The surface we are looking at belongs to a DUF7053 domain-containing protein from Leotiomycetes. It is a largely hydrophobic patch of strands and helices with charged residues at its edges, and our nanobody covers it mainly with CDR2 and CDR3.

The target: MPRAAHTYNNSCPIPQNLSNTSVIAALHRHENLFTLQPLVSSYHEISSASDPDPDPYFDASGSPIKTYEVTENVVIVPGIGKWGTHAITTILYFQDVADGVKSRAITTGVVVRASFTVNKSDGSSLVRSDDDMETSSHSSSTLSESATVECSSLLMPFVKWSMERAHQDICRKLVEKIASEQ

The starting nanobody: EVQLVESGGGLVQPGGSLRLSCAASGVTLSAYGGGWFRQAPGKGREFVATHQTIDGETRTNYADSVKGRFTISRDNAGNSVYLQMNSLRAEDTAVYYCLFPNIFPLFFPPLYEYWGQGTQVTVSS

The two are predicted to dock like this:
Amino acid sequence: MPRAAHTYNNSCPIPQNLSNTSVIAALHRHENLFTLQPLVSSYHEISSASDPDPDPYFDASGSPIKTYEVTENVVIVPGIGKWGTHAITTILYFQDVADGVKSRAITTGVVVRASFTVNKSDGSSLVRSDDDMETSSHSSSTLSESATVECSSLLMPFVKWSMERAHQDICRKLVEKIASEQ
Amino acid sequence: EVQLVESGGGLVQPGGSLRLSCAASGVTLSAYGGGWFRQAPGKGREFVATHQTIDGETRTNYADSVKGRFTISRDNAGNSVYLQMNSLRAEDTAVYYCLFPNIFPLFFPPLYEYWGQGTQVTVSS
């Protein structure tokens, strides 16, 4: 069965009350990313030796890959509590890099590889015209995500829109989460 | 446990119509999208149609081979998705399967998918 791939690119500004270093540190606390999903009920770190094939997406000479098993409780039959839910488990891989983090999520038939990068402001900023009394020279840095979903060409029509919706706001939601925890 | 049951298949002449149904138990369709794929004898599986709702917005998609002839819809009050098939052709002969992918992804892929046992559609003189 042929495989298909699709890439989503997203970014948002980092508010001035967050330093680039603090955002990078928050990205290196991997639970900040996967707990953005409200259905996550539990998680734990597992040995990366359970990955049978190394992924060249990760840098073999870079930081160690941390692996997590993440469980979500999905409501299947509403109104009967735990009897109407189903537990779904996903394996997540993370590698810290200097300006962000790389991740890989694997579930039945679908692989998502994502890279989150903090892009520093170059420093110089263009001062606005005279009709703007308060000009800021603080160009904000940005948080960017590049995510590639890979699955069979049969599944891509079902997956594509949900992945687009999930990733269009992910950078903004992460920044808002970090800011709210200060 | 989630179970999907397709029905409505059968033998029909070229140019005829059939309406397929997929009933889900153990899941609420309002929380998940639905769709159809098919497998003709000796061929791989082929996407047919999707009906998805995310944050109150609904989108449908169709394979080029069925656009204008097939219509996917969903029962808002129940756990059913439908495929109205008009102007049927011999090449539409296949087993038709429904699919309900999970639609709660942040950066995760769909968390699970279910498909039924299929319903046979045969278009023949």

Every structure and outcome here comes from computation, and no affinity has been measured. Numbering runs sequentially along each chain, with no antibody scheme. Mutated residues are always the binder's, and the residues they touch are the target's.

## Round 1: Gly35 and Gln52

We begin with Gly35 to Phe in CDR1 and Gln52 to Phe in CDR2. Gly35 grazes Phe158, while Gln52 lies against Phe158 and Trp161 and hydrogen-bonds to the Phe158 backbone.

In this variant, predicted recognition of the target is far poorer, so the starting design remains the running best. No reliable binding pose emerges. Crowding or the lost hydrogen bond could be responsible, but we cannot separate the mutations.

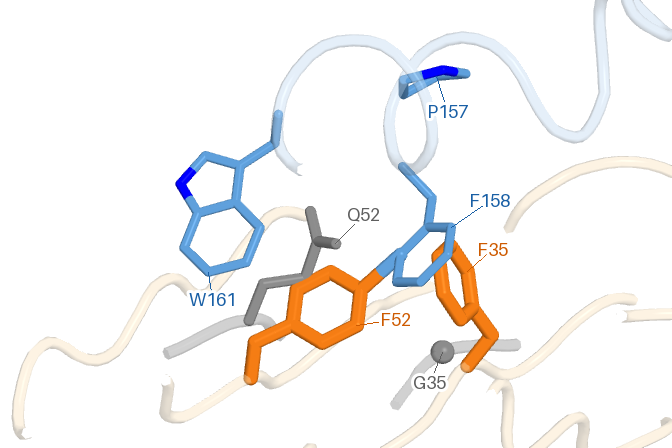
Gln52 to Phe and Gly35 to Phe near Pro157, Phe158 and Trp161, with old side chains gray, new ones orange and target residues blue. Only one of the repeated predictions is pictured each time, with dashes for its possible hydrogen bonds; the discussion ignores those that don't recur across predictions.

## Round 2: Thr28 and Phe104

Next come Thr28 to Asp in CDR1 and Phe104 to Arg in CDR3. Thr28 touches Pro78 and makes a backbone hydrogen bond with Ile76; Phe104 only brushes Gln37.

The double mutant should bind more avidly, by prediction, and becomes the running best. Asp28 keeps the old contacts, while Arg104 forms a salt bridge with Glu72. That charge pairing is a plausible explanation, though neither mutation is tested alone.

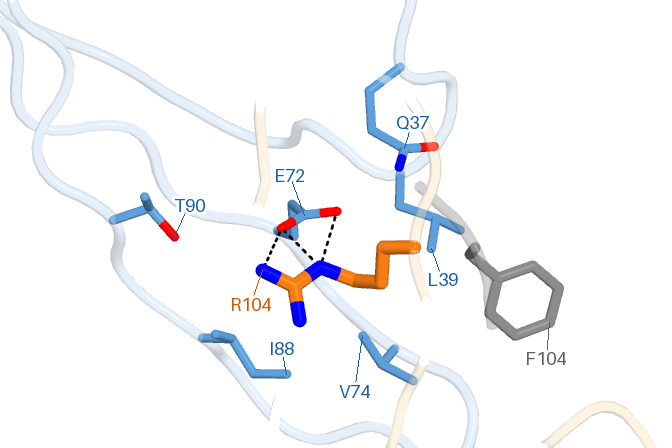
Phe104 to Arg, with the target's Gln37, Leu39 and Glu72.

## Round 3: Phe108

Now take Phe108 to Tyr. This CDR3 ring sits among Phe34, Gln37, Val40, Val70, Glu72 and Leu92.

The mutation seems about inconsequential for predicted binding, and we leave it behind. Tyrosine keeps Glu72 and Leu92 and reaches Ala105, but leaves the others. Apparently either aromatic ring fits.

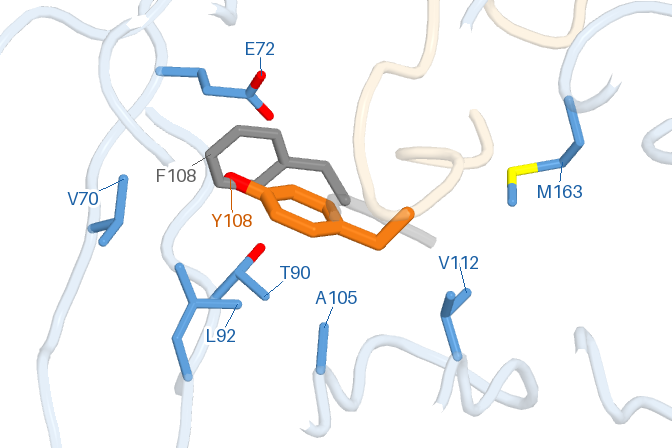
Phe108 to Tyr, with the target's Glu72, Leu92 and Ala105.

## Round 4: Gly33, Asn102, Phe108 and Pro110

Here Gly33 to Ala in CDR1 joins Asn102 to Arg, Phe108 to Tyr and Pro110 to Ala in CDR3. Gly33 has no lasting contact, Asn102 skims Val74 and Ile88, Phe108 sits as before, and Pro110 rests on Val110 and Val159.

The computed effect on binding is roughly nil, and the running best stands. Ala33 meets Phe158, Arg102 meets Val74, Tyr108 makes a backbone hydrogen bond with Gln37, and Ala110 moves to Ile88. Losses elsewhere, including binder Val27 against Ile76, may offset these gains.

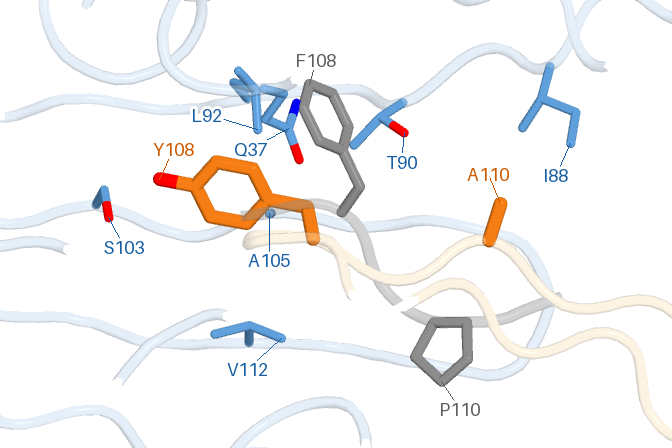
Phe108 to Tyr and Pro110 to Ala, with the target's Gln37, Ile88 and Leu92.

## Round 5: Pro101, Phe107, Phe108 and Pro109

Within CDR3, we try Pro101 to Ile, Phe107 to Leu, Phe108 to Tyr and Pro109 to Val. Pro101 touches Phe158; Phe107 touches Leu33, Phe34 and Ile170; Phe108 is still beside Glu72 and Leu92; and Pro109 meets Ala105, Thr107, Val110 and Val112.

Predicted recognition improves over the running best, and all four are carried forward. Ile101 stays on Phe158, Leu107 reaches Phe94 and Phe116, and Tyr108 hydrogen-bonds to Glu72. Val109 makes a backbone hydrogen bond with Thr107. Removing prolines may let the loop settle differently, but the credit belongs to the set.

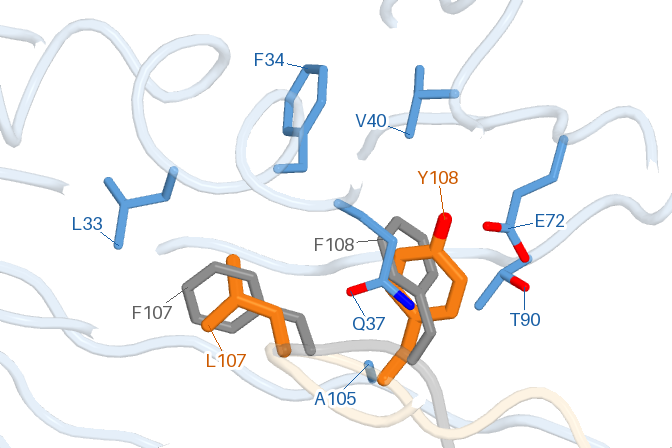
Phe108 to Tyr and Phe107 to Leu, with the target's Leu33, Phe34 and Glu72.

## Round 6: Tyr114

Tyr114 to Asp changes a CDR3 residue that only just reaches Ile76.

This mutant is expected to bind less avidly than the running best, and we drop it. Asp114 finds no stable partner and the pose shifts, with binder Pro105 leaving Ser162 and Met163. Perhaps the tyrosine supports the loop's shape.

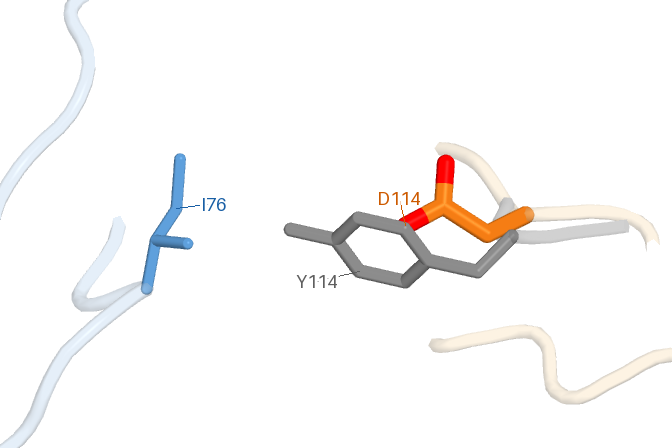
Tyr114 to Asp, with the target's Ile76.

## Round 7: Arg104

Consider Arg104 to Trp. In the running best, this arginine lies on Leu39 and makes a backbone hydrogen bond with Gln37.

Tryptophan appears unfavorable to modelled binding, so arginine stays. The ring touches Leu39 and Val74, but the Gln37 bond disappears. With Glu72 nearby, this spot may suit a flexible, positive side chain better than an aromatic one.

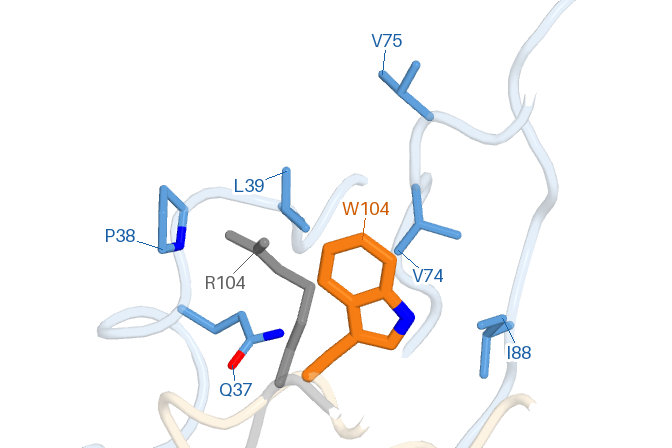
Arg104 to Trp, with the target's Gln37, Leu39 and Val74.

## Round 8: Glu113

Glu113 to Arg reverses a CDR3 charge in glancing contact with Leu155.

The predicted effect is about neutral, and we keep glutamate. Arginine merely skims Thr108 and Leu155, probably too peripheral for its charge to matter.

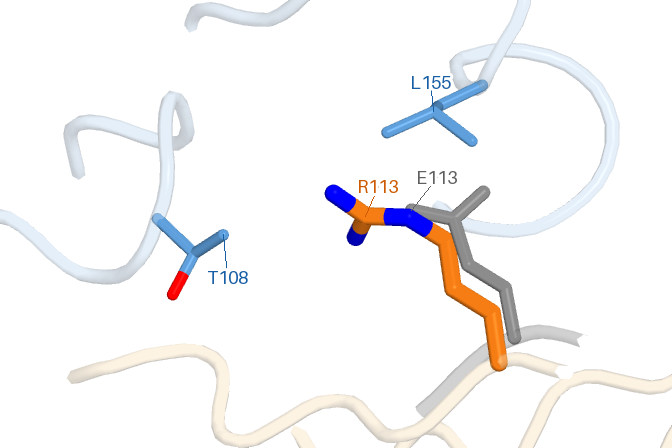
Glu113 to Arg, with the target's Thr108 and Leu155.

## Round 9: Leu106

We turn to Leu106 to Pro in CDR3. The leucine nestles against Leu36, Gln37, Ala166 and Ile170, with a backbone hydrogen bond to His167.

Computed recognition is poorer than in the running best, which we retain. Proline preserves the His167 bond but loses Leu36 and Ala166. Its short, rigid ring probably fills this space between helices less well.

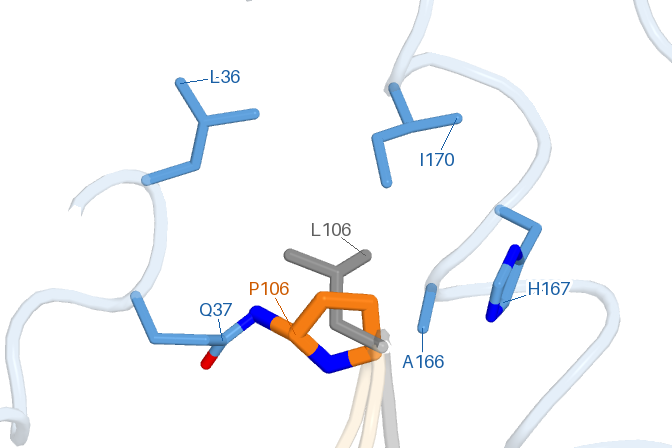
Leu106 to Pro, with the target's Leu36, Ala166, His167 and Ile170.

## Round 10: Tyr108

With Tyr108 to Leu, we replace a ring that touches Gln37, Thr90, Leu92 and Thr107 and hydrogen-bonds to Glu72.

We expect the mutant to bind less avidly, and tyrosine remains. Leucine ends up elsewhere, among Val112, Val149, Val159, Ser162 and Met163. Since phenylalanine and tyrosine were comparable earlier, the aromatic ring may be what holds this stretch in place.

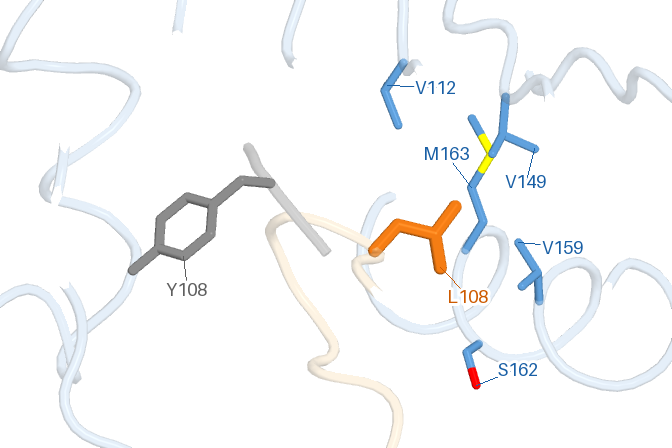
Tyr108 to Leu, with the old binder laid onto the new pose, near the target's Val112, Val159 and Met163.

## Round 11: Arg59

In CDR2, Arg59 to Tyr alters a residue lying against Trp161.

The mutation looks strongly unfavorable to predicted binding and is discarded. Tyrosine touches Trp161 and Arg165, but binder Gln52 and Glu57 lose Trp161, and binder Ile54 loses its backbone hydrogen bond with Arg165. The ring seems to disturb CDR2's hold on this helix.

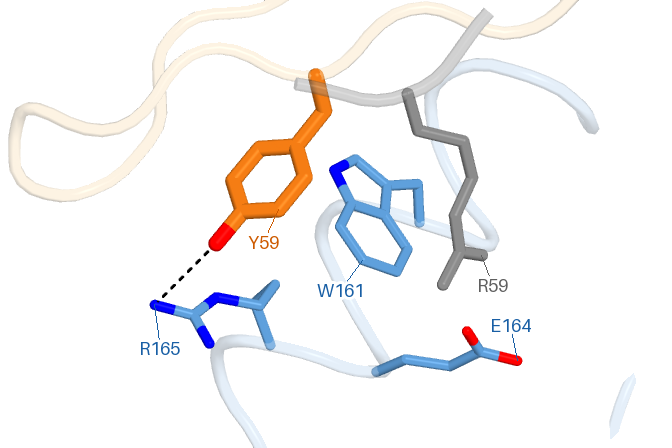
Arg59 to Tyr, with the target's Trp161, Glu164 and Arg165.

## Round 12: Tyr112

Back in CDR3 comes Tyr112 to Ile. The tyrosine rests on Val74 and Ile88.

The computed effect is favorable, giving us a new running best. Isoleucine keeps both partners and adds Ile76 and His86, while binder Trp115 reaches Leu154. A compact, branched side chain may fit these strands more snugly.

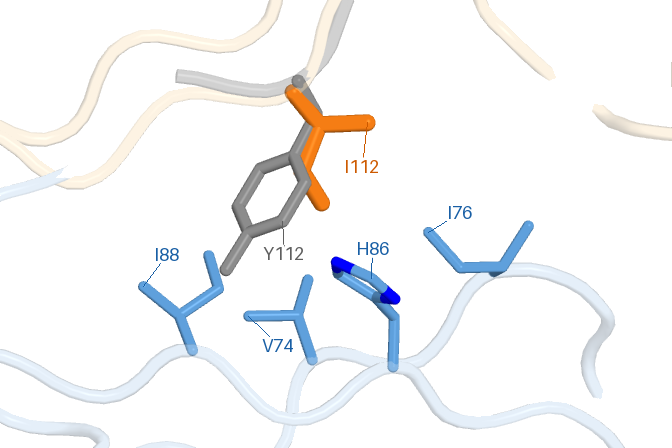
Tyr112 to Ile, with the target's Val74, Ile76, His86 and Ile88.

## Round 13: Leu107 and Tyr108

Now we pair Leu107 to Val with Tyr108 to Ala. Leu107 contacts Leu33, Phe34, Leu92, Phe94 and Phe116; Tyr108 contacts Gln37, Glu72, Thr90 and Leu92.

Predicted recognition falls below the running best, and neither is kept. Valine no longer reaches Phe94 or Phe116, and alanine retains only Thr90. Together they probably leave this hydrophobic region underfilled.

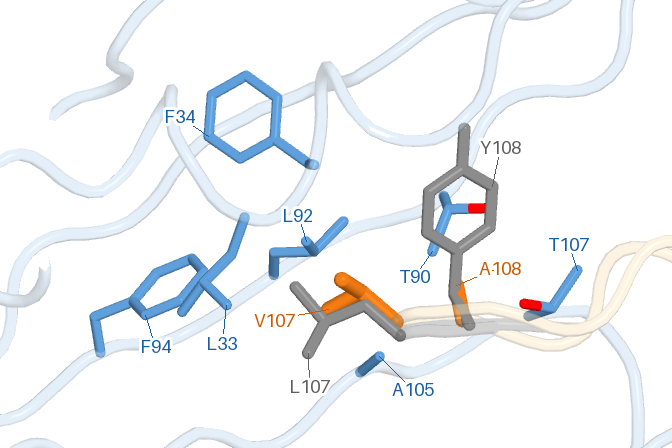
Leu107 to Val and Tyr108 to Ala, with the target's Thr90, Leu92 and Phe94.

## Round 14: Gly34

Gly34 to Ala adds a methyl group in CDR1, where the glycine lightly touches Phe158.

The mutant is predicted to bind more avidly and becomes the running best. Alanine still only grazes Phe158, and binder Tyr108 and Trp115 lose Leu92 and Leu154, respectively. The contacts do not explain the gain.

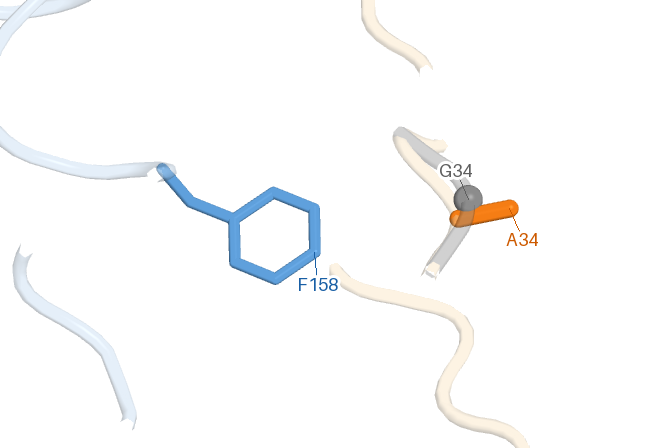
Gly34 to Ala, with the target's Phe158.

## Round 15: Val109

Val109 to Leu lengthens a CDR3 side chain that sits on Val110.

This looks highly unfavorable to modelled binding, so valine stays. Leucine adds Val112, Met163 and a backbone hydrogen bond with Thr107. However, binder Tyr108 loses its Glu72 hydrogen bond and binder Leu107 loses Leu92. The extra length may displace these neighbors.

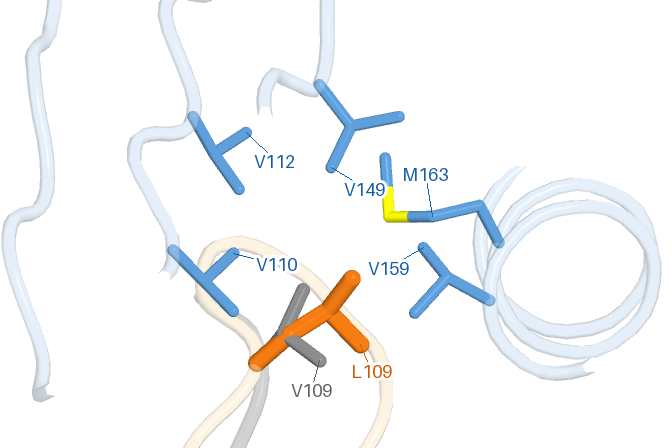
Val109 to Leu, with the target's Val110, Val112 and Met163.

## What this target wants

The overall best is the round 14 design, predicted to bind far better than the start, with a confidently modelled interface. It carries Asp28, Ala34, Ile101, Arg104, Leu107, Tyr108, Val109 and Ile112.

Its sequence: EVQLVESGGGLVQPGGSLRLSCAASGVDLSAYGAGWFRQAPGKGREFVATHQTIDGETRTNYADSVKGRFTISRDNAGNSVYLQMNSLRAEDTAVYYCLFINIRPLLYVPLIEYWGQGTQVTVSS

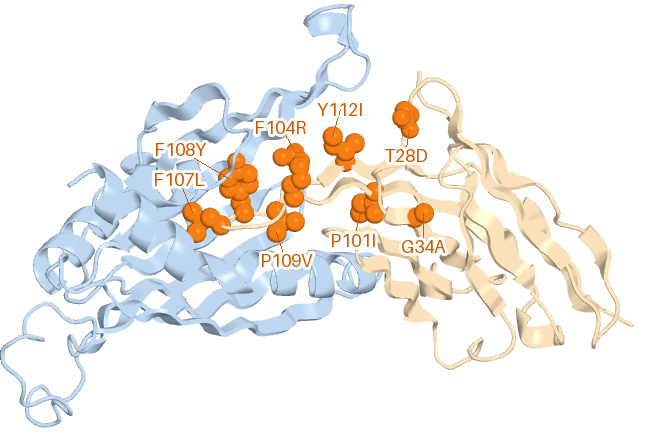
The final complex, with the target pale blue, the binder pale orange and side chains that differ from the start as orange spheres.

The predictions favor a CDR3 that fits the hydrophobic patch closely. That means leucines at binder positions 106 and 107, an aromatic at 108, valine at 109 and isoleucine at 112, with Arg104 near the target's Glu72. They also favor keeping CDR2 on the target's helix: binder Gln52 against Phe158, Arg59 on Trp161, and Asp55 and Glu57 paired with Arg165. Alanine at binder position 34 and tyrosine at 114 are preferred despite little direct contact.

They argue against proline at binder position 106, shrinking 107 and 108 together, leucine at 108 or 109, tryptophan at 104, tyrosine at 59, aspartate at 114, and paired phenylalanines at 35 and 52. In these models, a side chain's new contacts can come at the expense of its neighbors' fit.